# Fitting a nanobody to AlaX-M

The starting design is a nanobody that sets all three CDRs against the alanyl-tRNA editing protein AlaX-M from Saccharolobus solfataricus.

Target: MTEELYLKDSYIKEFEGRVVRIEGNYVILDKTAFYPGGGGLDNDTGFLVNEKGERISVTEVKRGENGEILHKIDQNGSLNVNEKVIGTIDWDRRYRMMRLHTASHIVAALAYRKFGALITGGHISPEQAKDDFNVENKDTLIELINEANEIIKKDIELKIYFLPREEALMIPAIVKLAGRNPPQIPIWRIVEIPGIDIQADGGPHVKNTKEIGEIVLLKVENKGKGRKRVYYTVKP

Starting design: EVQLVESGGGLVQPGRSLTLSCAASGFTISSREMGWYRQAPGKQRELVAAIYMDVKDYADSVKGRFTISRDNAKNSIYLQMNSLRPEDTALYYCAAAAAWDDVYYWGQGTQVTVSS

This is the structural model for those sequences.
């Protein structure tokens, strides 16, 4: 099992790990800061430096069947079991996804609070987020984006902590995405934007809402009666 | 290879105590949510206690009687079971979360029998 450093600190971008196992082009480490994707977010990319100082690209990261983190490398035979490596994630890629991820929590919380609307699907790449909402009017979504930007200006510090599942479920404001299952484990990782949103969440986030910058609406698509898809990004 | 090895089960009289141990190998337990589960004959496996960092969770039926703890140096978790009752009779399993929100590894279990 791989220690997932991003659960404790989203800002770890360089780490030391040890090769535990190699399966074809995939390397399993004892610990990693590479995010494997999930919760709608794309996976990280970056590189490993071996003991000889050689740089090996990590082109894909995913979760394996046993919950291990698999790092796809572009140079077979460059690593050995028990070898120490220095891993570096593509920080520009990661930080944009952290900004968009935290932004998506604000947008989702506002949609639920104001309209009872739930996210029915979503995806975050470094370039943009898209969220599917069960709302009838696109002007509603434009207003949500404007309001989300006003919240960002409030300079809100995020809180990340752990609660027993039973305590977390007692929180009436927990926002759940439609089509996502709640965590099946007894102790939940909670990401709170005080006064705005509180969710169980395993992905990386910025520490303060001001780091999001500005949410910019890109387009709105009709996906059928009662469903809209909103695309947005963050500036700068 | 991930392995979880439970020990410390046995036959005890009601009102007595037992300590269960789970030694983990193939991963560092401090990085994972760990738990004790139990299964009585003909019943579903149920949570007994869980631990992650400084946070603990207990089933209602064992609160105030059972304590979960972790020793990072020994890569082990423990379950202190006090004031045992016949209803605590079960096969007790150590478990580790394989992901933050899903997938558990399981030990083979250790039997606890509470009977006069």
């Amino acid at each position: 099992m791989t220690e997932e450093l991003y659960l404790k600190d989203s800002y770890i971008k360089e780490f030391e790990g040890r090769v535990v196992r190699i399966e074809g082009n995939y390397v399993i480490l004892d610990k990693t800061a590479f995010y494997p994707g999930g919760g709608g977010l794309d996976n990280d990319t970056g590189f490993l430096v071996n003991e000889k100082g050689e740089r090996i690209s990590v082109t894909e990261v995913k979760r394996g069947e046993n919950g291990e983190i698999l790092h796809k490398i572009d140079q077979n035979g460059s690593l050995n079991v028990n070898e120490k490596v220095i891993g570096t994630i593509d920080w520009d890629r990661r930080y944009r996804m952290m900004r968009l991820h935290t932004a998506s929590h604000i947008v989702a919380a506002l949609a639920y609070r104001k309209f009872g609307a739930l996210i029915t699907g979503g995806h975050i790449s470094p370039e943009q987020a898209k969220d599917d909402f069960n709302v009838e009017n696109k002007d509603t979504l434009i207003e949500l984006i404007n309001e989300a930007n006003e919240i960002i200006k409030k300079d809100i510090e995020l809180k990340i902590y752990f609660l027993p599942r039973e305590e977390a479920l007692m929180i009436p404001a927990i926002v759940k995405l439609a089509g996502r299952n709640p965590p099946q484990i007894p102790i939940w990782r909670i990401v709170e934007i005080p006064g705005i949103d509180i969710q169980a969440d395993g992905g990386p986030h910025v520490k303060n809402t001001k780091e999001i910058g500005e949410i910019v609406l890109l387009k709105v698509e009709n996906k059928g009666k009662g469903r809209k898809r909103v695309y947005y990004t963050v500036k700068p | 290879e991930v392995q979880l090895v439970e020990s410390g089960g046995g036959l005890v009289q009601p009102g007595r105590s037992l300590t269960l141990s789970c030694a983990a190998s193939g991963f560092t337990i401090s990085s994972r949510e760990m738990g004790w589960y139990r299964q009585a004959p003909g019943k579903q496996r149920e949570l007994v206690a869980a631990i992650y960092m400084d946070v603990k969770d207990y089933a209602d039926s064992v609160k105030g009687r059972f304590t979960i703890s972790r020793d990072n140096a020994k890569n082990s978790i423990y379950l202190q079971m006090n004031s045992l009752r016949p209803e605590d009779t079960a096969l007790y399993y150590c478990a580790a979360a394989a992901a933050w929100d899903d997938v558990y590894y399981w030990g083979q279990g250790t039997q606890v029998t509470v009977s006069s």

Numbering runs sequentially along each chain, without an antibody scheme. CDR1 meets the target's N-terminus and its Ile185–Ile187 stretch, CDR2 covers target Phe162, Pro164 and Ile187, and CDR3 reaches toward target Leu7, Arg63 and Gly202. All structures and effects here come from computational prediction of the interface, not from measurement.

## CDR1 and the CDR3 tip

The first variant, R32T/A99I, is predicted to be beneficial and is carried forward. Binder Arg32 gives up a salt bridge with target Glu4 and a hydrogen bond to the Thr2 backbone, leaving a threonine that only grazes Met1. Meanwhile, where binder Ala99 touched target Arg63, isoleucine reaches Leu7, Phe162 and Arg189, and binder Asp101 gains a salt bridge to Arg63. Added nonpolar contact may outweigh the lost polar bonds, though neither substitution is tested alone.

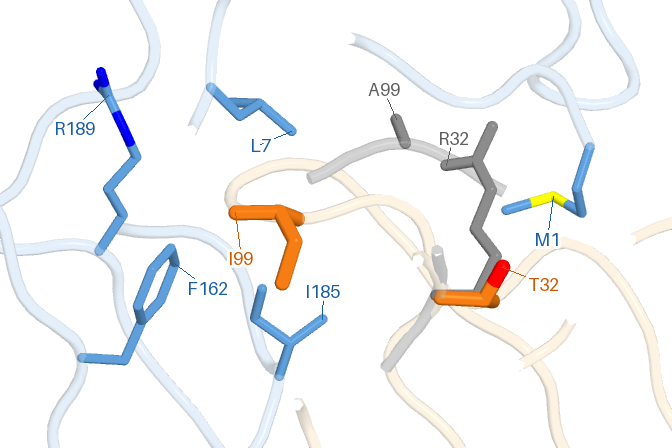
A99I and R32T near target Met1, Leu7, Phe162 and Arg189, with the old binder overlaid on the new pose, old side chains gray, new ones orange and target residues blue. These views use one predicted model apiece and draw its polar contacts as dashes; the text goes by what most predictions agree on, which may be fewer bonds.

With E33Q added, predicted affinity increases, making this the best design so far. Binder Gln33 keeps glutamate's hydrogen bond to the target Ile187 backbone and trades contact with Pro186 for Ile185. The two side chains are similar in shape, so the likely advantage is removing a charge from a nonpolar surface.

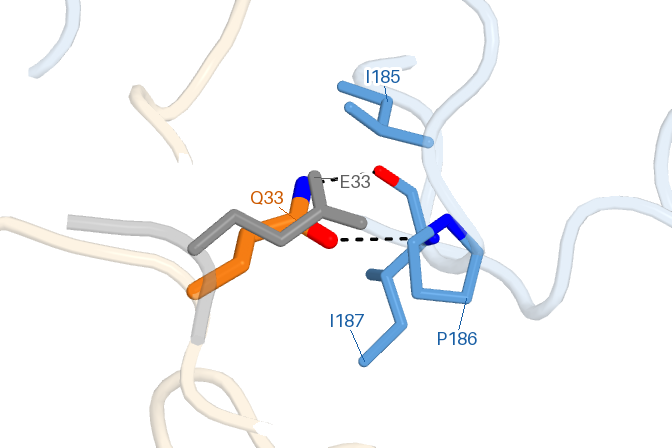
E33Q beside target Ile185, Pro186 and Ile187.

W100V comes out far behind in the prediction and is dropped. Binder Trp100 spans target Leu7, Pro182, Pro183, Trp188, Arg189 and Ala200–Gly202, whereas valine only brushes Ile185, Asp201 and Gly202. Valine is hydrophobic too, but apparently lacks the reach of the broad indole ring.

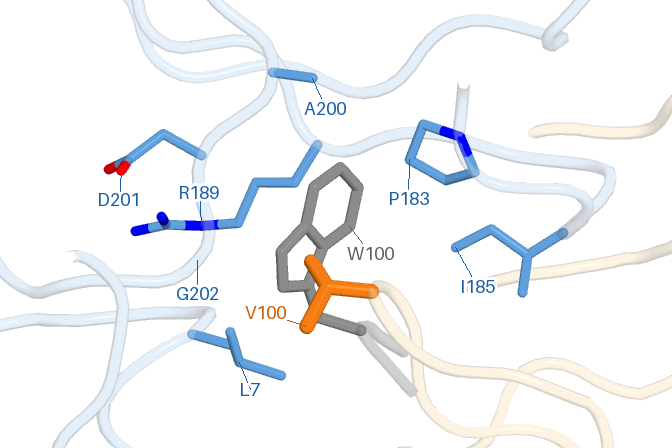
W100V among target Leu7, Pro183, Arg189 and Ala200–Gly202.

## Across the three loops

The modelled interaction gets slightly stronger with Q33L/M53L/D57A/D101S, which becomes the best design so far. Binder Leu33 loses the backbone hydrogen bond but covers target Ile185, Pro186 and Ile187 together. Binder Leu53 keeps methionine's contact with target Phe162 and adds Lys8. Binder Ala57 still meets target Pro164, without aspartate's negative charge near Glu166, while binder Ser101 forfeits the salt bridge to target Arg63. Better nonpolar fit and less repulsion plausibly offset the lost bonds, but no single substitution can take the credit.

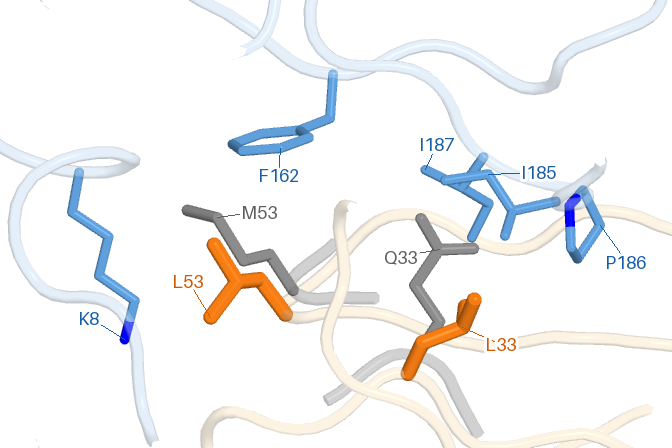
Q33L and M53L with target Lys8, Phe162 and Ile185–Ile187.

V55L/A57V/A97W/A98F is predicted to be strongly deleterious and is discarded. Beforehand, binder Val55 and Ala57 rest against target Pro164, and binder Ala97 and Ala98 skim the target's N-terminus. The variant cannot be placed reliably, so there are no new contacts to interpret. Enlarging four side chains at once may crowd the interface or distort CDR3.

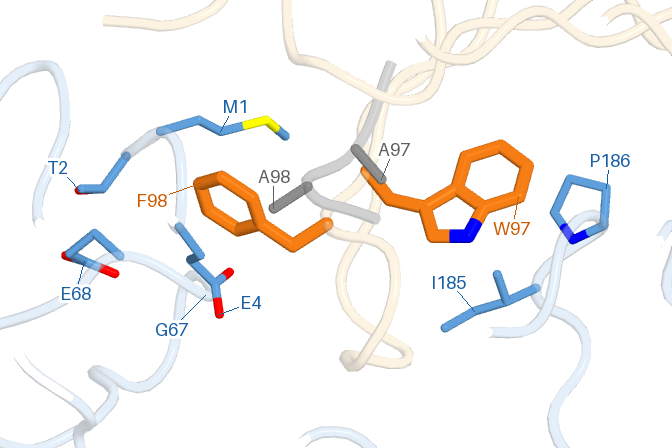
A98F and A97W with target Met1, Glu4, Gly67, Ile185 and Pro186.

A98N alone is predicted to be neutral, so alanine stays. Where binder Ala98 hardly reaches the target, asparagine contacts Met1 and hydrogen bonds to Glu4 and the Thr2 backbone. However, binder Ser31 loses its packing against target Glu3, and binder Trp100 loses Ile185. The new bonds may only repay these losses and the cost of displacing water.

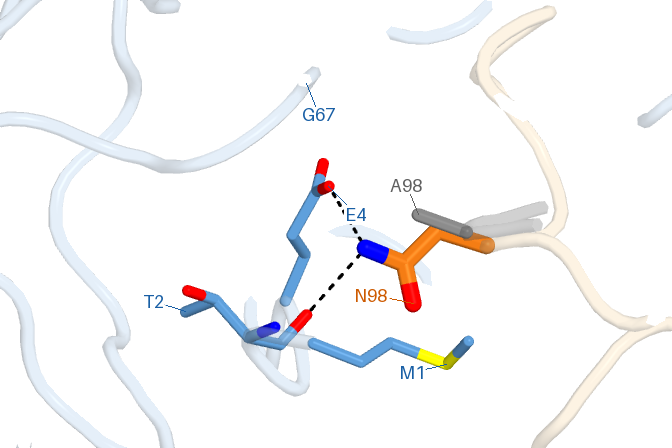
A98N beside target Met1, Thr2, Glu4 and Gly67.

## CDR2 and the patch around target Pro186

Predicted affinity decreases sharply with A50Y, which is not kept. Binder Ala50 touches target Pro186, and tyrosine adds a hydrogen bond to that residue's backbone plus contact with Ile187. Its neighbors suffer, though: binder Leu33, Leu47 and Val55 lose target Ile185, Pro186 and Phe162, respectively. Accommodating tyrosine seems to disturb the surrounding nonpolar fit.

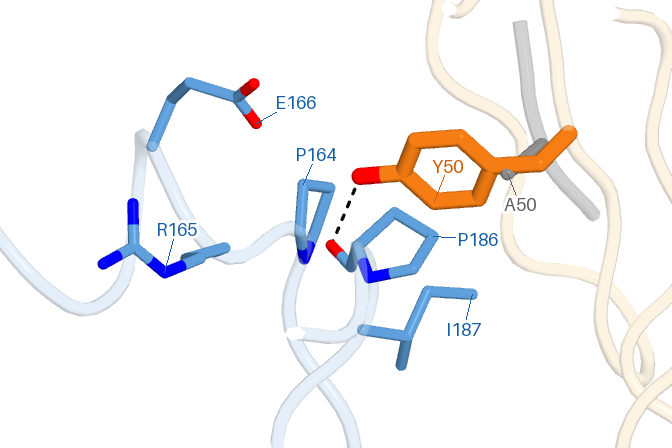
A50Y with target Pro164–Glu166, Pro186 and Ile187.

V55T/D102E leaves the modelled interaction about as strong as before and is not adopted. Binder Thr55, shaped much like valine, retains target Phe162, Leu163, Pro164 and Ile187. Binder Glu102 keeps aspartate's contact with target Pro183 and extends to hydrogen bond with the Gln184 backbone. Any gain may be cancelled as binder Trp100 loses target Leu7 and Pro182, and binder Leu33 loses Ile185.

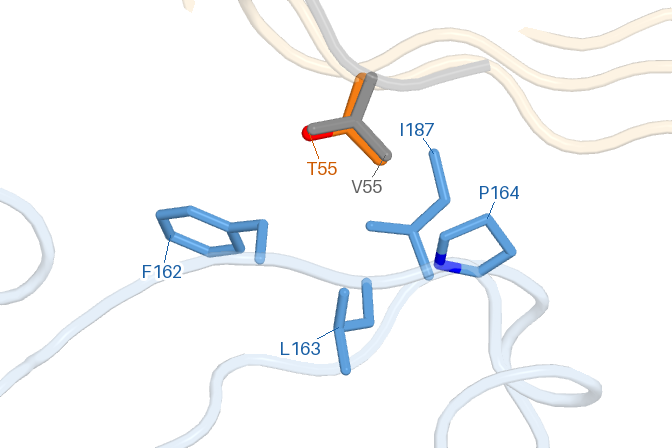
V55T against target Phe162, Leu163, Pro164 and Ile187.

A97I comes out level in the prediction and is set aside. Binder Ala97 only grazes target Met1, while isoleucine reaches Pro186. Nearby, binder Ile99 loses target Phe162 and Ile187, suggesting that contact is simply redistributed along CDR3.

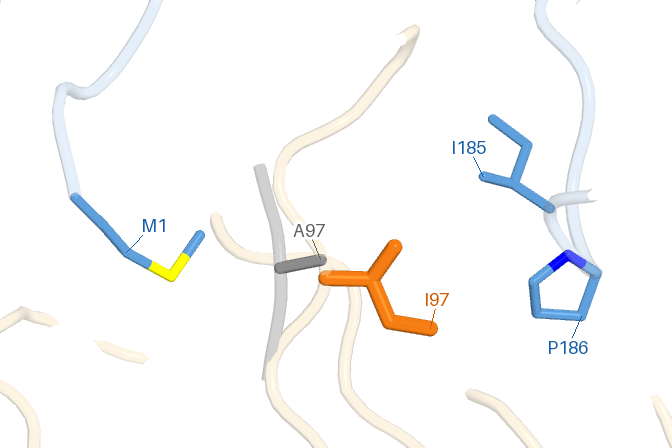
A97I near target Met1, Ile185 and Pro186.

The combination S31A/A97I is also predicted to be neutral, and neither substitution is kept. Binder Ile97 again meets target Pro186. Binder Ala31 stays against target Glu3 without serine's hydrogen bond, which suggests that this bond contributes little.

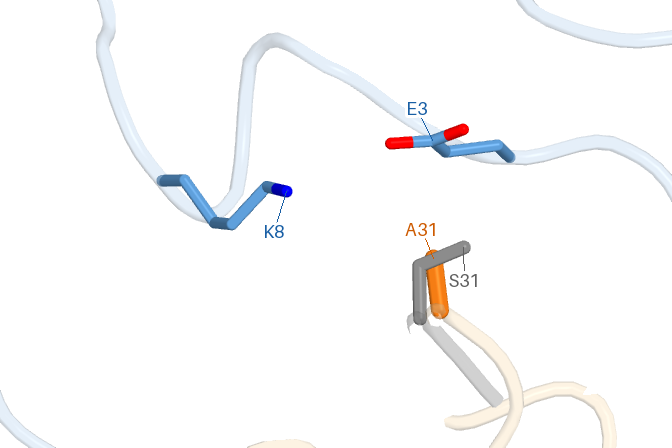
S31A beside target Glu3 and Lys8.

With L53P/V55Q, the modelled interaction gets weaker, so the best design so far stands. Binder Leu53 lies against target Lys8 and Phe162, but proline keeps only a glancing contact with Phe162. Binder Gln55 retains valine's partners and adds a hydrogen bond to the target Phe162 backbone, yet binder Tyr52 loses Ile187. Proline's short reach and constrained backbone could be responsible, as could a polar amide on a nonpolar patch.

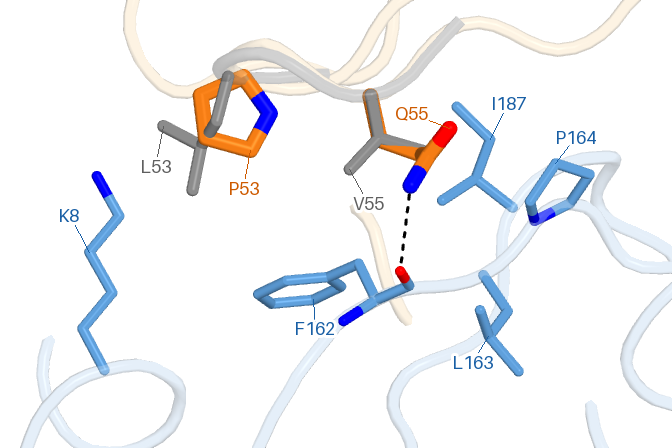
V55Q and L53P with target Lys8, Phe162–Pro164 and Ile187.

Predicted affinity holds steady with A50F/Y104F, which is not carried forward. Binder Phe50 contacts target Pro186 as alanine did, and binder Phe104 contacts target Ile185 as tyrosine did. Since a ring can fit at position 50, bulk alone does not explain A50Y. Tyrosine's hydroxyl may be the difficulty, although the accompanying Y104F makes the comparison imperfect.

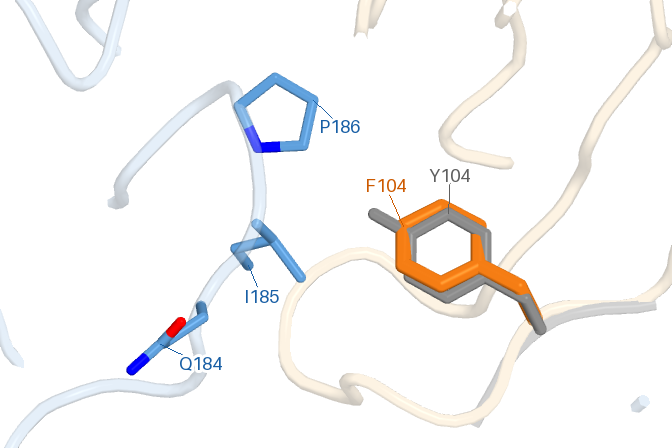
Y104F beside target Gln184, Ile185 and Pro186.

## The site around binder position 100

S31A/V55T/W100V/D102E comes out about even in the prediction and is not adopted. Binder Ala31 and Thr55 keep the packing of the residues they replace, Ser31's hydrogen bond disappears, and binder Glu102 again bonds to the target Gln184 backbone. Binder Val100 merely skims target Glu4, Leu7, Arg63 and Gly202. The contacts do not explain why losing tryptophan's broad footprint is tolerated here, but its cost appears to depend on the surrounding sequence.

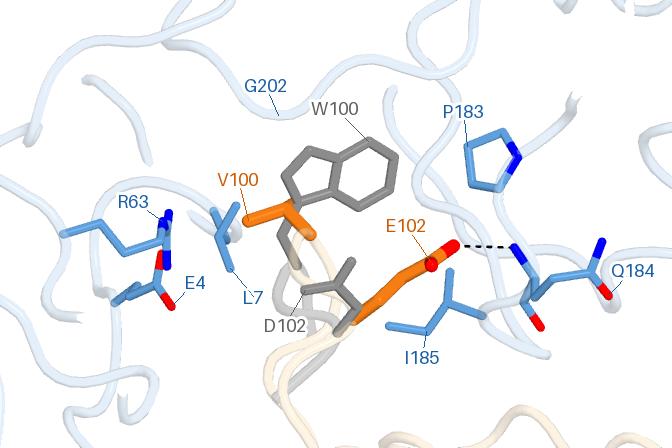
W100V and D102E with target Leu7, Arg63, Pro183, Gln184 and Gly202.

L33E/W100V is predicted to be deleterious and is rejected. Binder Glu33 restores the hydrogen bond to the target Ile187 backbone, but loses Ile185 and returns a charge to that nonpolar stretch. Binder Val100 keeps only target Arg189 and Gly202 from tryptophan's partners. Both substitutions could contribute, in line with the earlier single changes at these positions.

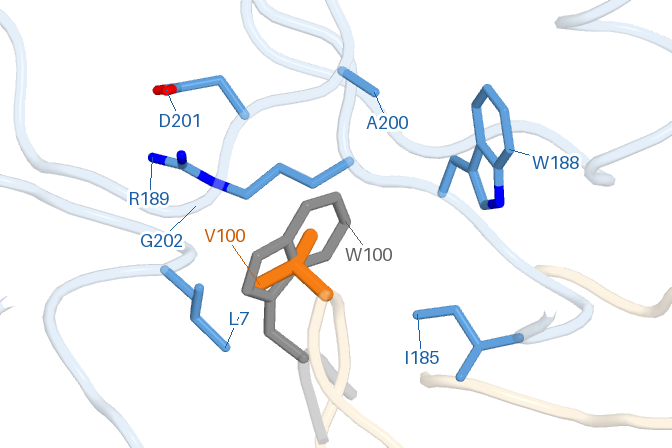
W100V among target Leu7, Ile185, Trp188, Arg189 and Ala200–Gly202.

## The whole interface

The best design overall carries R32T/E33L/M53L/D57A/A99I/D101S. It comes out far ahead of the start in the prediction, with a confidently modelled interface.

Final design: EVQLVESGGGLVQPGRSLTLSCAASGFTISSTLMGWYRQAPGKQRELVAAIYLDVKAYADSVKGRFTISRDNAKNSIYLQMNSLRPEDTALYYCAAAAIWSDVYYWGQGTQVTVSS

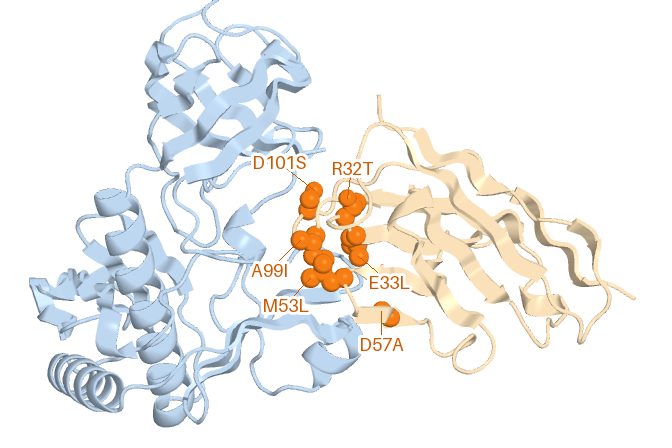
The final complex, with the target pale blue, the binder pale orange and side chains that differ from the start as orange spheres.

The predictions favor a closely fitted, mostly nonpolar surface over target Phe162, Pro164 and Ile185–Ile187. On the binder, that means an uncharged residue at 33, leucine at 53, a compact valine or threonine at 55, and alanine at 57, near target Glu166. In CDR3, they favor isoleucine at 99, bridging target Leu7 and Phe162, and tryptophan at 100, spanning the site between Pro183, Arg189 and Gly202. Single substitutions support the preferences at 33 and 100, while the others rest on combined changes.

The predictions argue against glutamate at binder position 33, tyrosine at 50, Pro53 together with Gln55, and enlarging 55, 57, 97 and 98 at once. Shrinking Trp100 is usually costly, though one combination tolerates it. Extra hydrogen bonds bring no predicted gain in these variants when neighboring residues lose their packing.